# A minibinder against a RelE/ParE family toxin

The surface covered by this binder spans two helices and a neighbouring strand, with a hydrophobic patch bordered by acidic side chains. It belongs to a RelE/ParE family toxin from a type II toxin-antitoxin system of Bacillota.

Target sequence: MAYKVVITKEIDEALDRIDEYCIEHFHNYEFAIKVFDEIMKVASFLSENAGKTKKYSKFLYKYVSPDIGYNIYYSVDQINKTVYIEKILSFKEKQ

Starting binder, 83 residues: MSTKEEFLKMNKRELFKFVEERKDDPEKRKEYREAAAEILEELEEELKGIEYYDMESFYQKGQLRVLEMIIEYLDEVEEAENQ

Modelled complex:
């Protein structure tokens, strides 16, 4: 059964920082677009697979994306059948 | 078909590549920058005040981001030509 997926403002802000880093340091517009497209892909996946990835903490699940080198963290509201994509961190960041 | 209409038919990766391939033509840079700015203004108004995105509004946010990238990219090309 499909869950509604909500992408939070924190993700939007994180993507702004990722874009700035990739473009300013590497002029890598293609990777910046790829990260955004990966979030869309993960959102589509989670609509059908909410909570089926590894639990990270009491309230968060983790989706590992090797293609971009980032972990995507989400919560699941089973009552309202909604997934919230809460944050994104690179593999190199303190988890 | 206008430049704006052509832009709206392309996905994000297609659009950036299309613009990048034509970056060395000053008249095309101006044309593409104007079209991108026009669409960007419209998307900013549509997305005004949104703090939580569903799939559709997040897709639109992605379009907005690519248009911002295009404008920034073309400004960089223009600046480099003038140095």
């Amino acid at each position: 059964m499909a869950y509604k997926v909500v992408i939070t403002k924190e993700i939007d802000e994180a993507l702004d920082r990722i874009d700035e880093y990739c473009i300013e340091h590497f002029h890598n517009y293609e990777f910046a677009i790829k990260v955004f497209d990966e979030i869309m892909k993960v959102a589509s996946f989670l609509s059908e697979n909410a909570g089926k990835t590894k639990k990270y903490s009491k309230f968060l699940y983790k989706y590992v994306s090797p293609d971009i080198g980032y972990n995507i963290y989400y919560s699941v509201d089973q009552i309202n059948k909604t997934v919230y994509i809460e944050k994104i961190l690179s593999f190199k960041e303190k988890q | 078909m206008s430049t704006k209409e052509e832009f709206l038919k392309m996905n994000k990766r297609e659009l950036f590549k299309f613009v990048e391939e034509r970056k060395d033509d000053p008249e095309k840079r101006k044309e593409y920058r104007e079209a991108a700015a026009e669409i960007l203004e419209e998307l900013e108004e549509e997305l005004k005040g949104i703090e939580y995105y569903d799939m559709e509004s997040f897709y639109q946010k992605g379009q907005l981001r690519v248009l911002e990238m295009i404008i920034e990219y073309l400004d960089e090309v223009e600046e480099a030509e003038n140095q």

All structures and binding effects here are computed, and would need experiments to confirm them. Each mutant of the binder is made from and compared with the reference, the best design so far. Its mutations carry forward only if it becomes the new reference.

## The loop and the helices around it

The first mutant combines Y53→V and M69→F. Binder Y53, in a loop, touches and hydrogen-bonds to target I7 and D12, while M69, in helix 4, lies against target I23, Y29, A32 and I33. The model suggests that the pair lowers affinity. F69 keeps the methionine's partners and adds target D19, but V53 only grazes the strand, so the loop is the likelier source of the loss.

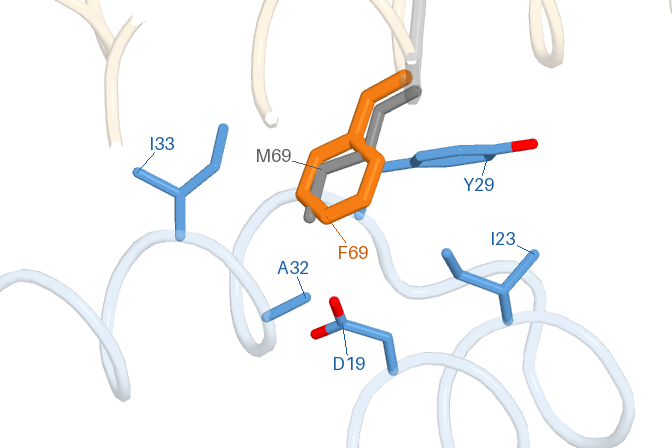
M69→F beside target D19, I23, Y29, A32 and I33, with the old side chain gray, the new one orange and target residues blue. Throughout, dashed lines are the polar contacts of just the one model drawn; some don't hold up in repeat predictions, and the text doesn't count them.

E27→A changes a helix 3 residue with no lasting target contact. Engineered into the reference, it is predicted to preserve binding. Alanine likewise finds no partner, which probably explains the indifference.

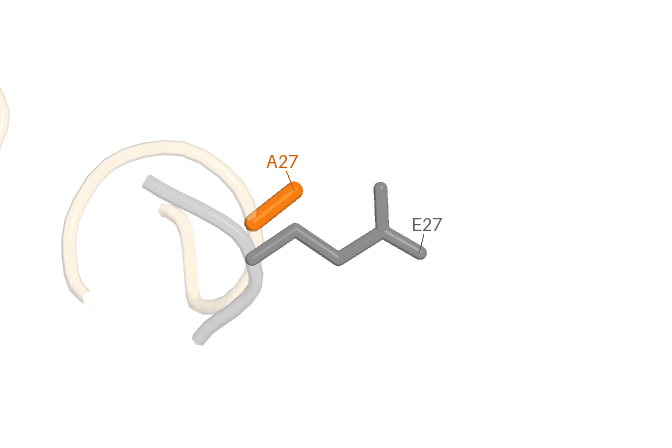
E27→A, with no target residue near enough to draw.

Y53→F removes the hydroxyl that bonds to target D12. The computed effect on binding is neutral. Phenylalanine still rests against target I7 and D12 and keeps the backbone hydrogen bond to I7, so the hydroxyl appears dispensable.

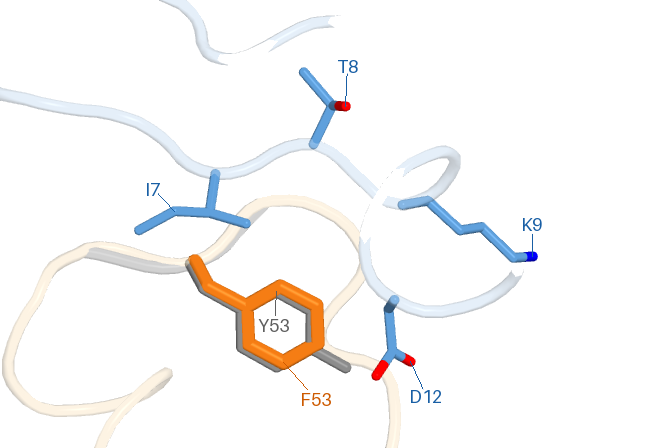
Y53→F with target I7, T8, K9 and D12.

E72→D shortens a helix 4 side chain that brushes target I23 and Y29. In this mutant, the interaction is expected to be unaffected. Aspartate skims only Y29, apparently exchanging one marginal contact for another.

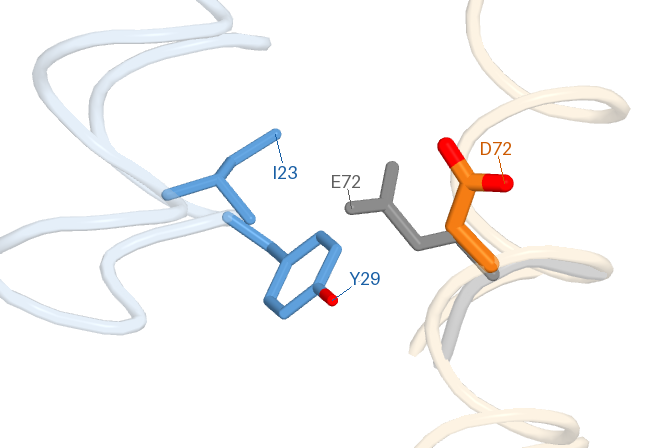
E72→D with target I23 and Y29.

Y53→E and M69→V replace the ring beside target D12 and the methionine beside target I23 and Y29. The model suggests that affinity falls far below that of the reference. The binder cannot be placed reliably, so its new contacts are unknown. Repulsion from target D12 and valine's short reach are both plausible causes.

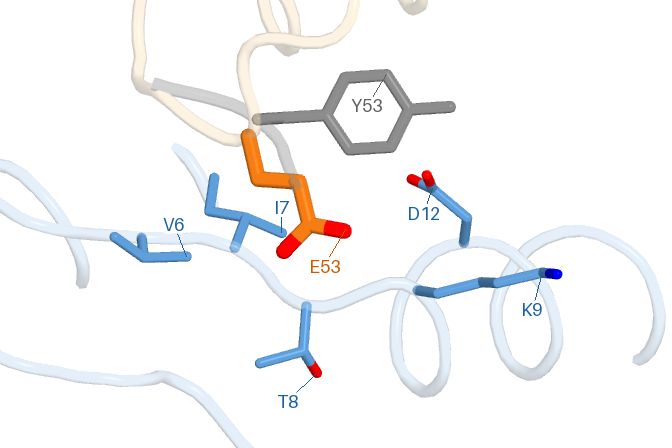
Y53→E with target V6, I7, T8, K9 and D12.

## The hydrophobic patch and the adjoining strand

M55→W and G62→W alter helix 4, where methionine meets target A43 and S44 and glycine just reaches target F36. Together they are predicted to loosen binding greatly. W55 touches target M40 and A43, and W62 target I33 and F36, but contacts from other binder residues to target T8, L15 and F36 disappear. The added bulk may prevent close seating.

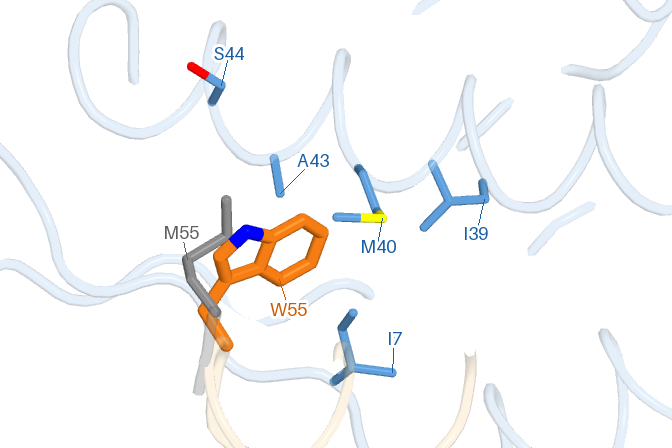
M55→W with target I7, I39, M40, A43 and S44.

Y52→I and Y53→G remove both loop rings, the first lying against target V6 and T8, the second against I7 and D12. The computed effect is a large reduction in binding. I52 has no stable partner, and G53 keeps only the backbone bond to target I7, which seems insufficient without side-chain packing.

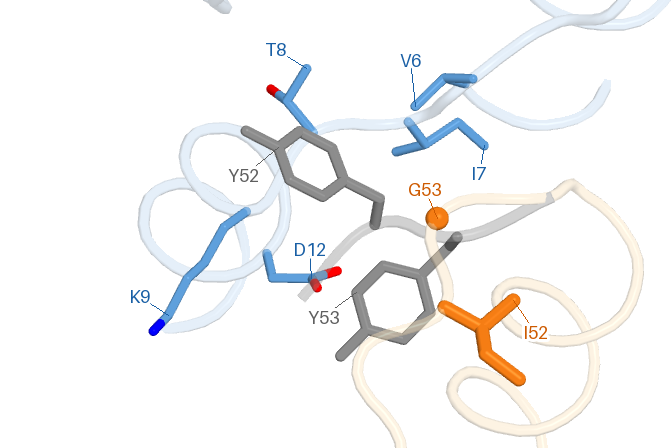
Y52→I and Y53→G with target V6, I7, T8, K9 and D12.

L40→A changes a helix 3 position outside the interface, and Y73→F a helix 4 ring touching target Y29. Binding is expected to stay about the same. A40 remains out of contact and F73 still meets Y29, suggesting that this hydroxyl is also unnecessary. Binder R13 loses its salt bridge to target D37 without evident cost.

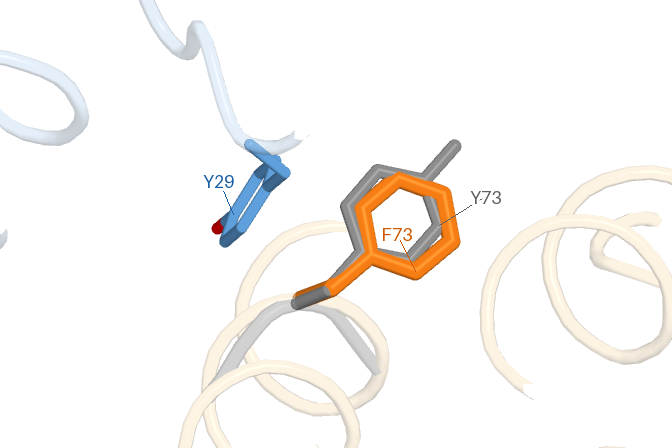
Y73→F with target Y29.

E51→L alters a loop residue whose backbone bonds to target K9, while F58→M replaces a helix 4 ring set among target I7, L15, F36, I39 and M40. The model suggests much lower affinity. L51 keeps the backbone bond, but M58 reaches only I7 and M40. Poorer filling of the patch is the likely cause, although neither mutation is tested alone.

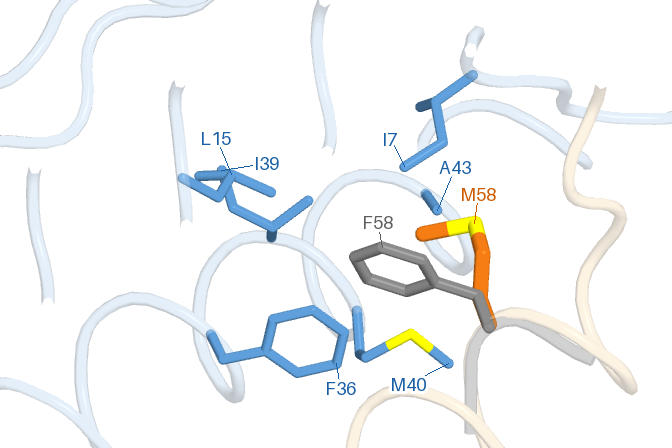
F58→M with target I7, L15, F36, I39, M40 and A43.

E41→A changes a noncontacting residue in helix 3, and Y52→G removes the ring beside target V6 and T8. The pair is predicted to preserve binding. A41 makes no contact, G52 grazes target I7 and K9, and binder Y53 gains contact with K9 as binder E51 loses its bond there. This tolerance suggests that the earlier loss of both rings was costly mainly at position 53.

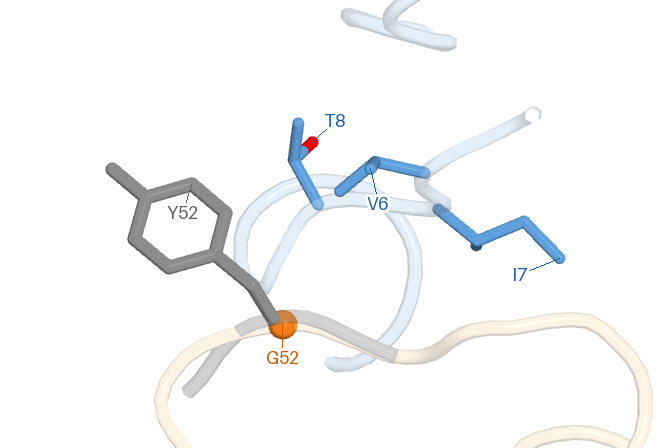
Y52→G with target V6, I7 and T8.

## The rim around target Y29

Y73→L puts an aliphatic side chain in place of the ring against target Y29. The computed effect on binding is an improvement, and this mutant becomes the reference. Leucine touches Y29 only lightly, and binder E76 loses its hydrogen bond to that residue. The contacts do not explain the gain.

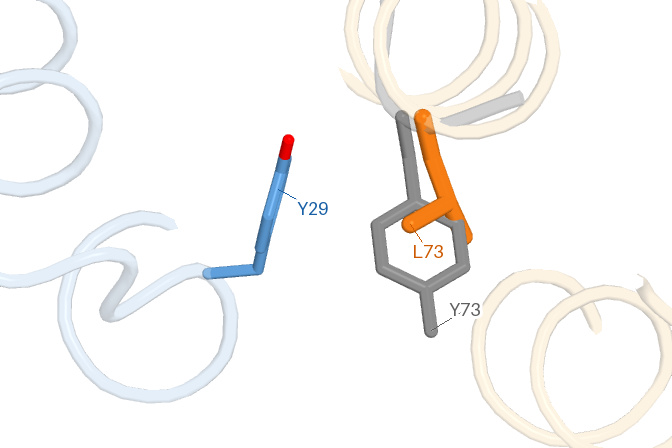
Y73→L with target Y29.

M69→K and L73→F replace the methionine against target I23 and Y29 and the leucine at the edge of Y29. The interaction is expected to be disfavoured. K69 forms a salt bridge with target D19 but leaves I23, F73 makes no lasting contact, and binder V66 parts from target I33. Lost hydrophobic packing, the return of a ring at 73, or both may be responsible.

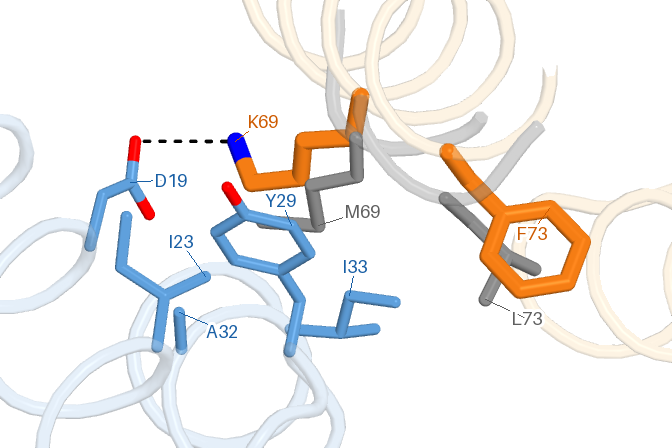
M69→K and L73→F with target D19, I23, Y29, A32 and I33.

E20→K and E72→K reverse two charges, one in helix 2 without a stable partner, the other just reaching target I23 and Y29. The model suggests higher affinity, and both join the reference. K20 forms a salt bridge with target E30, while K72 pairs with target E24 and lies along I23. Positive charge probably suits this acidic rim, though neither lysine can be credited alone.

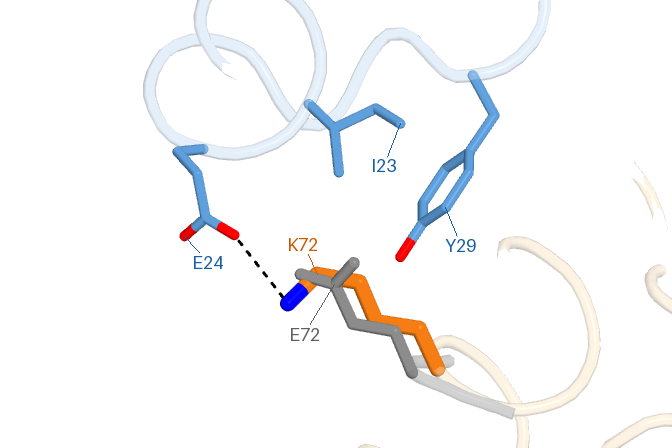
E72→K with target I23, E24 and Y29.

## From the strand across the acidic border

Y53→E and F58→I replace the rings at target D12 and in the hydrophobic patch. Built into the reference, they are predicted to weaken binding sharply. E53 loses the backbone bond to target I7 and merely brushes target K4 and V5, while I58 misses target L15 and I39. A displaced loop and an underfilled patch may both contribute.

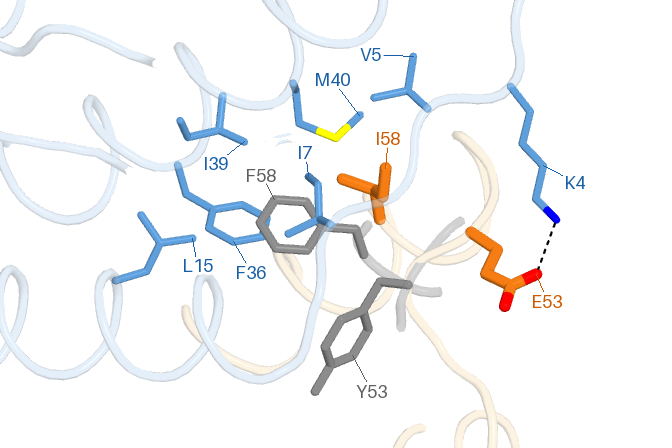
Y53→E and F58→I with target K4, V5, I7, L15, F36, I39 and M40.

K12→P removes a helix 2 lysine that touches target F36 and pairs with D37, and Y52→T replaces the ring over target V6 and T8. Computed binding improves, and both mutations carry forward. P12 grazes F36 and T52 retains V6. Binder E51 gains a salt bridge to target K9 and binder F58 reaches target I11, so the pair may help by letting other residues settle closer.

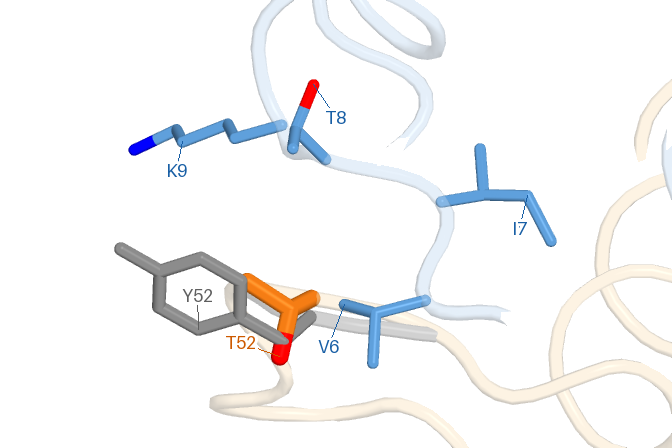
Y52→T with target V6, I7, T8 and K9.

M69→I alters the residue against target I23, Y29 and I33, and K72→D the one paired with target E24. The interaction is expected to be strongly disfavoured. I69 loses I33, D72 only skims Y29, and the newly gained contacts with target K9 and I11 vanish. Branching at 69, the charge reversal, or both may shift helix 4.

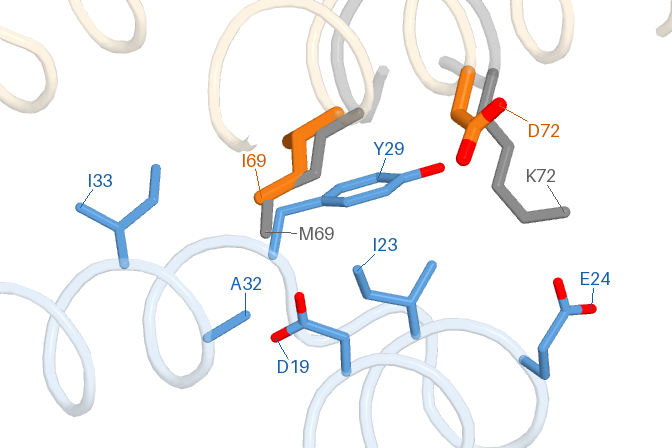
M69→I and K72→D with target D19, I23, E24, Y29, A32 and I33.

R13→K and K72→D change the salt-bridge partners of target D37 and E24. The model leaves affinity about where it was. Both bridges go, as K13 rests on target I33 and D72 hydrogen-bonds to target Y29 in place of binder E76. The bridges thus seem optional, which points toward M69→I as the main liability in the previous mutant.

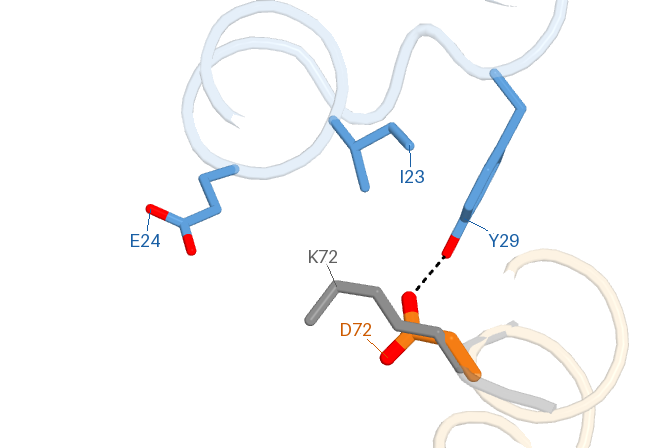
K72→D with target I23, E24 and Y29.

Y59→M and R65→Y replace, in helix 4, a ring on target M40 and an arginine that touches target L15 and pairs with D12, D16 and D19. The mutations are predicted to loosen binding. M59 meets target F36 and M40, while Y65 keeps L15 and hydrogen-bonds to D12 and D16. Losing positive charge at this acidic cluster is the likelier cause, though it is not isolated.

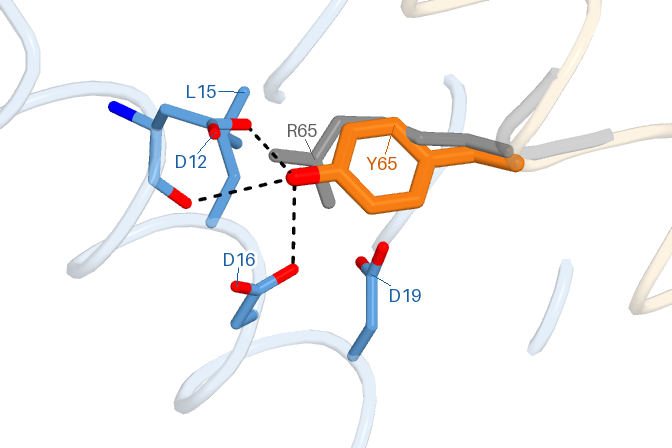
R65→Y with target D12, L15, D16 and D19.

## The interface as a whole

The best design carries K12→P, E20→K, Y52→T, E72→K and Y73→L, and its predicted binding is far better than that of the start.

Final sequence: MSTKEEFLKMNPRELFKFVKERKDDPEKRKEYREAAAEILEELEEELKGIETYDMESFYQKGQLRVLEMIIKLLDEVEEAENQ

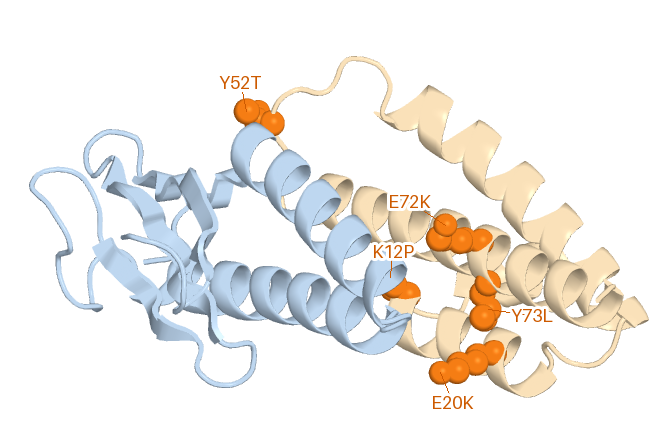
The final complex, with the target pale blue, the binder pale orange and side chains that differ from the start as orange spheres.

The predictions favour an aromatic ring at binder position 53, tyrosine or phenylalanine, with its backbone bonded to target I7. Mostly on the evidence of paired mutations, they also favour phenylalanine at 58 to fill the hydrophobic patch, flexible methionine at 69 among target I23, Y29 and I33, and arginine at 65 facing the aspartate cluster.

At the edges, they prefer leucine to tyrosine at 73, and favour proline at 12 together with threonine at 52. Lysines at 20 and 72 are favoured as a pair, although the salt bridge from 72 appears expendable. The changes to avoid, as modelled, are small or acidic residues at 53, methionine or isoleucine at 58, β-branched or charged residues at 69, and tryptophans at 55 and 62 together.